Q: The target is a Nudix hydrolase domain-containing protein from Hyphomicrobiales: MPYADTESTSEQAKADAYRERSVRTQYGALCFRKSETVPEKLEILLITSRETGRWVIPKGWPMRKKKPHQAAGLEAWQEAGVKGRIQKKPCGTYSYIKKMSKGALVPAVVEVFLLEVRELAKSFPEQKQRQRRWFTPEAAASAVSEPELKALIAGLNQYGGLKPALPATS

The starting design is an 84-residue minibinder: MSSSSEEAERLLQALLREIDRRYREAMRSLAGASPAERQEFERIVDVRIRRMAQHAPNPEKLRAAYATVVWIMEEVLQEILRRQ

Computed backbone of the complex, before any changes:
């Protein structure tokens, strides 16, 4: 059905609202650190998706009794072995299609929270299921598939106060 | 201003025409898919098109949302075709 010529009705408006409610929200952590080789630059930690092997950020569904940023932080721990300082306010969102194990396609929106990495654990819950790797921002933006996530990564230094909080070594 | 609003509306209409063209191409590629699979494509994509249109007053947000619609259309199309 052509989109541009659809007649609007009360039933169409209700159907549109119902379909929009089917989009599921997830919380994700955009994990960064100060580069060890280029002090003025950041590095981004990505992990592989269990289903596709694509590079993604740690993310997951809402958790009972957890605020969104707390859920994102716990996903970073569970999926990447990351602990650090997570911002309470999201830096942005991105949309993607989640492929469920039964073949269903679920539209999802990920609210993204910046996490400054303070610790990478050698043992963590999903270590056998995930590869993890540090990327330059440019390489990370190229590695992920989602257009809005590429834009969030590319703009990291533009989100005021995103500079590494740790002092340079003397 | 009304001239800035007219430009935003013209951009929206241009992007909707491009989406309609791509949507029709995708539906032709799904001609061999089941009715349920074609409906799945339509359901997912229609939500994103309507969400995109809500950004009309801001051209930068509108263009970013357009990129998302095009990408989601392709992702859903390829998954349904892979099932064939």
């Amino acid at each position: 059905m052509p989109y541009a010529d659809t007649e609007s009705t009360s039933e169409q408006a209700k159907a549109d609202a119902y379909r929009e409610r089917s989009v599921r929200t997830q919380y994700g952590a955009l994990c960064f650190r100060k580069s060890e080789t280029v002090p003025e630059k950041l590095e981004i930690l990505l992990i592989t998706s269990r289903e596709t092997g694509r590079w993604v950020i740690p993310k997951g569904w809402p958790m009972r009794k957890k605020k969104p940023h707390q859920a994102a932080g716990l996903e970073a721990w569970q999926e990447a072995g990351v602990k650090g300082r997570i911002q309470k306010k999201p830096c942005g969102t991105y949309s993607y299609i989640k492929k469920m194990s039964k073949g269903a396609l679920v539209p999802a929106v990920v609210e993204v929270f910046l996490l400054e990495v303070r610790e990478l654990a050698k043992s963590f819950p999903e270590q056998k299921q995930r590869q993890r790797r540090w990327f330059t921002p440019e390489a990370a933006a190229s590695a992920v598939s989602e257009p809005e996530l590429k834009a969030l990564i590319a703009g990291l230094n533009q989100y005021g106060g995103l500079k590494p909080a740790l002092p340079a070594t003397s | 201003m009304s001239s800035s609003s007219e430009e935003a509306e013209r951009l929206l209409q241009a992007l909707l025409r491009e989406i309609d063209r791509r949507y029709r191409e995708a539906m032709r590629s799904l001609a061999g898919a089941s009715p349920a699979e074609r409906q799945e494509f339509e359901r997912i994509v229609d939500v994103r098109i309507r969400r995109m249109a809500q950004h009309a007053p801001n051209p930068e947000k509108l263009r970013a949302a357009y990129a998302t619609v095009v990408w989601i259309m392709e992702e859903v199309l390829q998954e349904i075709l892979r099932r064939q």

Where do they meet?

A: The binder's three helices cover the target's N-terminal loop at Y3, a helix bearing D16 and R19, strands around I97 and L105, and the stretch from S145 to E148. All structures and binding effects here are computed, not measured.

Q: What does the first mutation, V47I, do?

A: It is predicted to be neutral, so the starting design remains the running best. On helix 2, valine rests against target R19. The larger isoleucine also reaches target V23, but binder R43 loses its contact with R19.

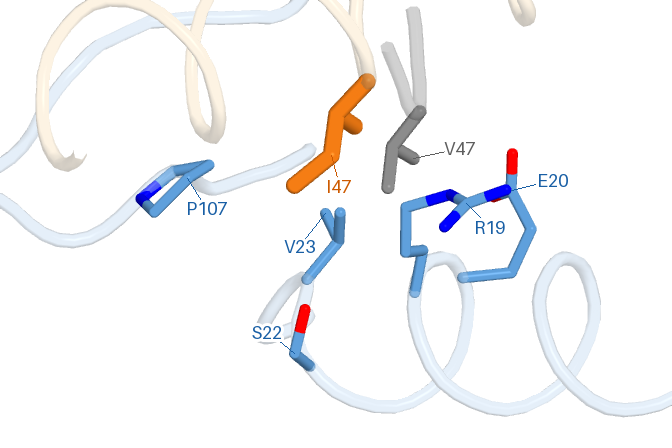
V47I near target R19 and V23, with the old side chain gray, the new one orange and target residues blue. Only one of the repeated predictions is pictured each time, with dashes for its possible hydrogen bonds; the description keeps to bonds found in a majority of the models.

Q: What about R50A with A67E?

A: Predicted affinity falls sharply. Binder R50, on helix 2, forms a salt bridge with target D16, while A67, on helix 3, grazes target P147. The mutant cannot be placed reliably on the target, and neither mutation can be singled out.

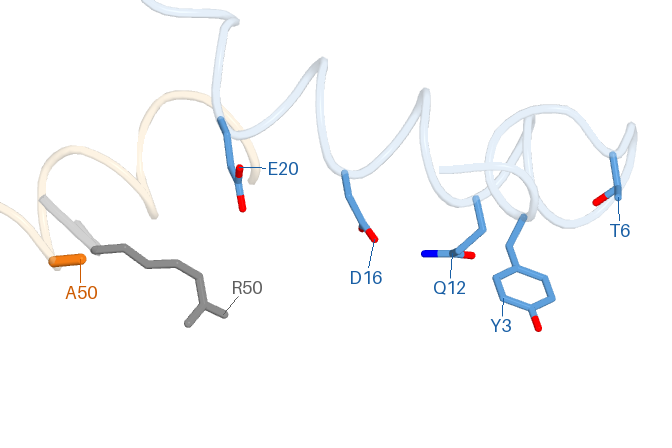
R50A near target Q12, D16 and E20.

Q: And R24N, on helix 1?

A: The predicted effect is negligible, and it is not kept. Neither side chain holds a target contact. Elsewhere, binder R43 leaves target R19 and binder T68 loses its hydrogen bond to target E148, apparently at little cost.

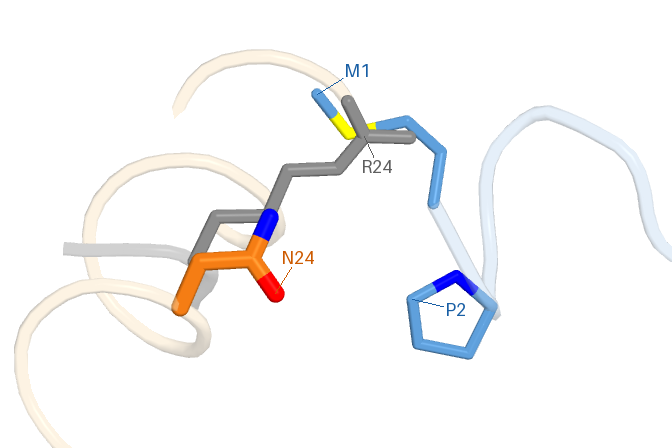
R24N near target M1 and P2.

Q: How does R50F fare?

A: It is predicted to be strongly deleterious. Phenylalanine cannot replace the salt bridge to target D16, and its bulky ring may suit this charged patch poorly, though there is no dependable bound structure to confirm that.

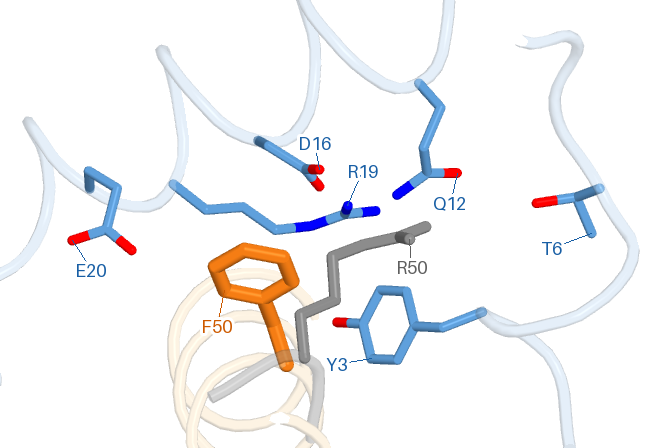
R50F near target D16, R19 and E20.

Q: What happens with R83Y?

A: The predicted effect is strongly negative. At the end of helix 3, arginine donates a hydrogen bond to the backbone of target G103. A stiffer tyrosine may be unable to reproduce it, but the mutant's placement is uncertain.

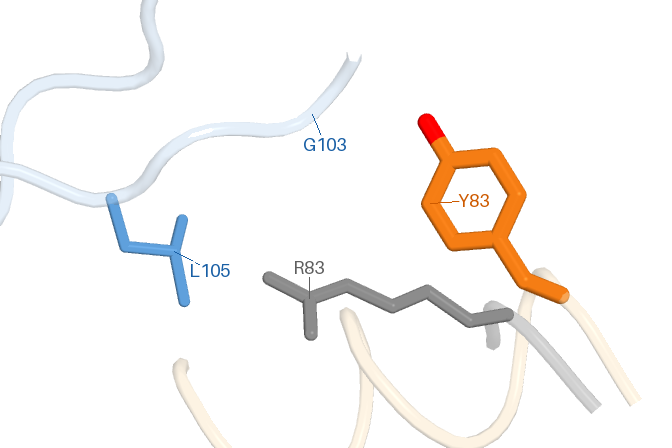
R83Y near target G103 and L105.

Q: And V47D?

A: Predicted affinity holds level, and valine stays. Aspartate gives up the packing against target R19, and binder R43 and I49 lose touch with target R19 and Y3, respectively. Position 47 seems tolerant.

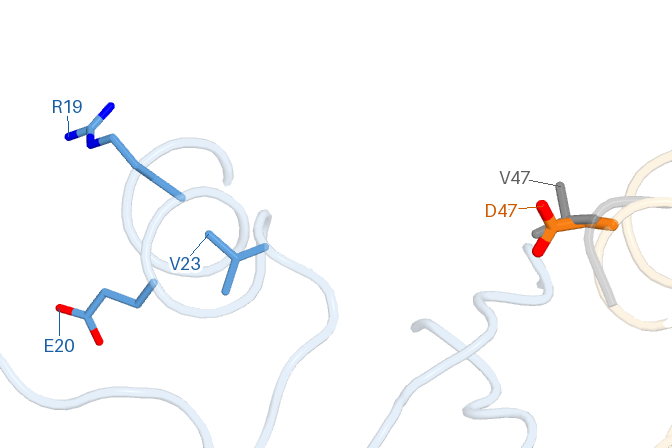
V47D near target R19, E20 and V23.

Q: What comes of pairing R50A with E79V?

A: Predicted affinity falls steeply. The pair removes the salt bridges from binder R50 to target D16 and from E79, on helix 3, to target K99. Losing both may be too costly, although the new contacts cannot be modelled with confidence.

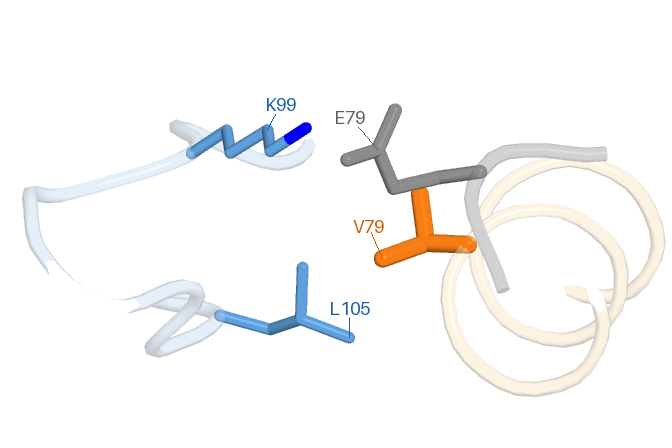
E79V near target K99 and L105.

Q: How about E40M with I72H?

A: This pair is predicted to be highly deleterious, leaving the starting design in place. E40, on helix 2, only skims target L105, while I72, on helix 3, lies against target I97. Polar histidine may suit that hydrophobic contact poorly, but its effect is not isolated and no reliable complex emerges.

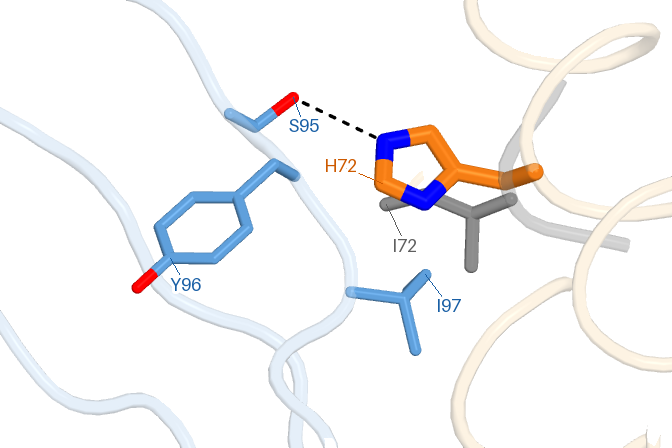
I72H near target S95, Y96 and I97.

Q: And R50A with T68S?

A: Predicted affinity rises, making this the running best. Alanine has no stable contact in this round: the bridge to target D16 goes, but so does a positive charge beside target R19. On helix 3, serine keeps threonine's hydrogen bond and packing with target E148, while binder R43 slips off R19. Relieved repulsion might help, yet R50A also appears in two much poorer designs. The gain belongs to the pair, and the contacts do not explain why the partner matters so much.

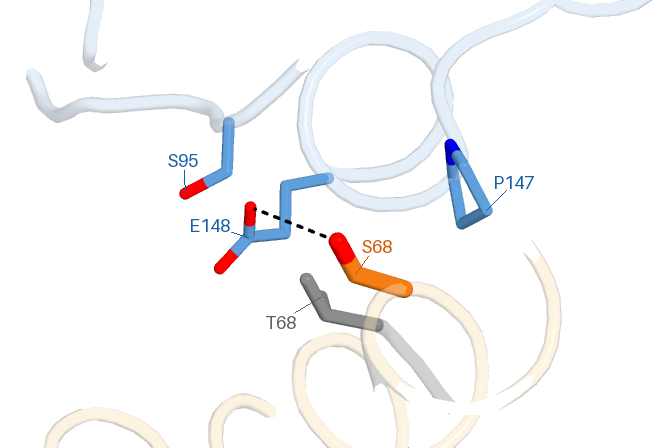
T68S near target S95, P147 and E148.

Q: On that background, what do R48K and A64S do?

A: Together they are predicted to be neutral and are not carried forward. On helix 2, lysine keeps arginine's hydrogen bond to target S95, trading the packing there for a salt bridge with target E148. Position 64, on helix 3, merely brushes target P147, E148 and A151 either way.

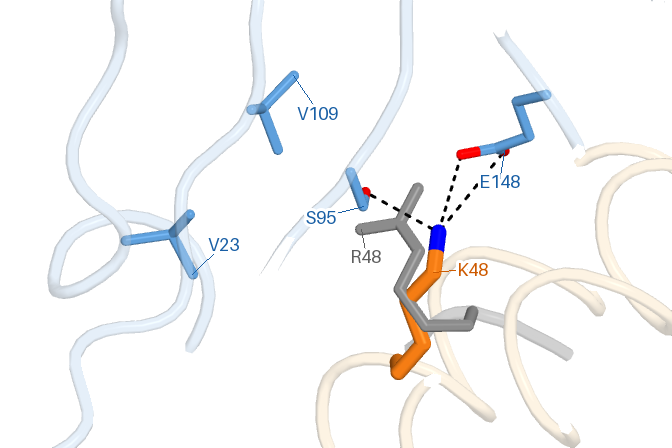
R48K near target S95, V109 and E148.

Q: What does A53R do?

A: The predicted effect is large and positive, and it joins the running best. Neither alanine nor arginine at this helix 2 position makes a persistent target contact in this round, so the contacts leave the gain unexplained.

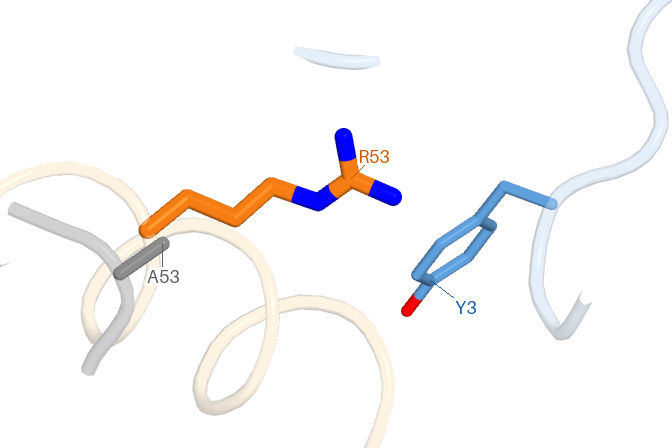
A53R near target Y3.

Q: And L16S?

A: Predicted affinity is essentially unchanged, so leucine stays. Neither residue at this helix 1 position engages the target consistently at this stage, which may be why the polar replacement is tolerated.

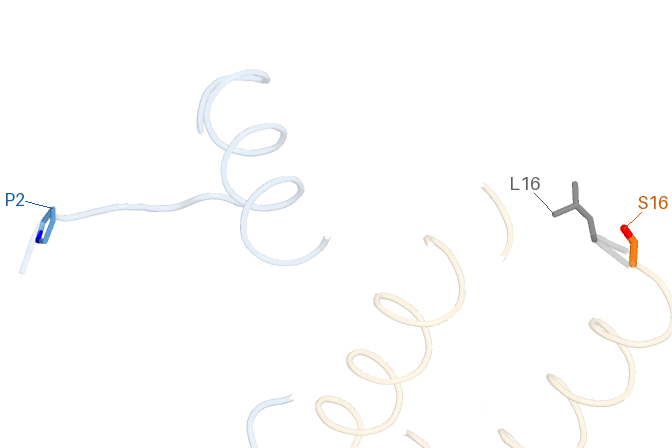
L16S near target P2.

Q: How does I49V turn out?

A: It is predicted to be beneficial and is kept. Valine, one carbon smaller, preserves this helix 2 contact with target Y3. Binder L16 now meets target Y3 and A4, and binder Q13 hydrogen-bonds to the backbone of target D5, while binder I44 loses target P107. The smaller side chain may let the target's N-terminal loop settle against helix 1.

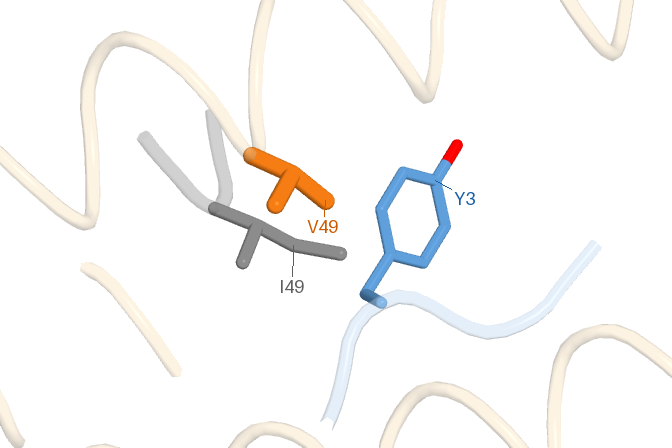
I49V near target Y3.

Q: What about E79V alone?

A: The predicted effect is neutral, and glutamate stays. Valine loses the salt bridge but packs against target K99 and L105, which may compensate. The bridge looks dispensable here, though the background differs from the earlier round with R50A.

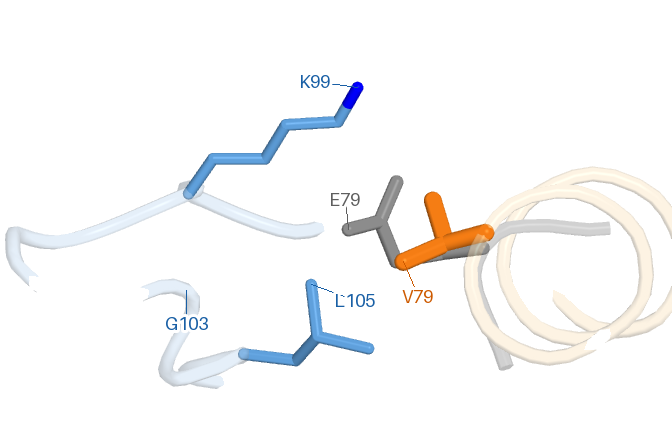
E79V near target K99, G103 and L105.

Q: And F41L?

A: Predicted affinity hardly moves, so the running best stands. Neither side chain at this helix 2 position has a lasting target contact. Binder I44 gains target I97 while binder Y23 loses target M1 and Y3, perhaps an even trade.

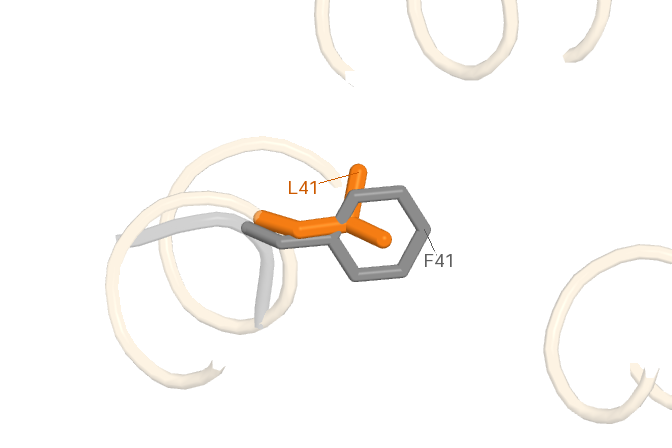
F41L, with no target residue near enough to be drawn.

Q: Which design is best overall?

A: The one carrying I49V, R50A, A53R and T68S, with a confidently modelled interface and predicted binding far better than at the start: MSSSSEEAERLLQALLREIDRRYREAMRSLAGASPAERQEFERIVDVRVARMRQHAPNPEKLRAAYASVVWIMEEVLQEILRRQ

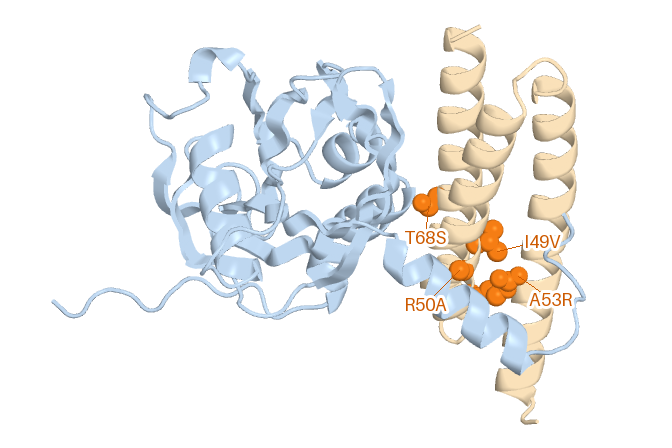
The whole final complex, with the target pale blue, the binder pale orange and the side chains changed by I49V, R50A, A53R and T68S as orange spheres.

Q: So what does this target want from a binder?

A: The predictions favor enclosing target Y3 with hydrophobic and aromatic side chains, here binder L16, I19, Y23, V45 and a compact V49, while binder Q13 and D20 hydrogen-bond to that loop's backbone. Nonpolar binder I44, I72 and V76 cover target I97 and L105, and binder W71 lies across target Y96 and P147.

Around these patches, they favor complementary polar groups. In the final model, binder D46, R51 and E75 pair with target R19, E20 and R54, respectively, and binder R48 and S68 hydrogen-bond to target S95 and E148. Binder R53 now bridges to target D16 and bonds to the Y3 backbone, while the small A50 fits against target D16 and R19. This suggests that 53 is the better home for the positive charge, though those contacts are not established when A53R first appears.

The predictions argue against phenylalanine at binder position 50, tyrosine in place of R83, E40M with I72H, and, on the starting design, R50A with A67E or E79V. They favor judging mutations in context, since the same one can appear in both much poorer and better designs.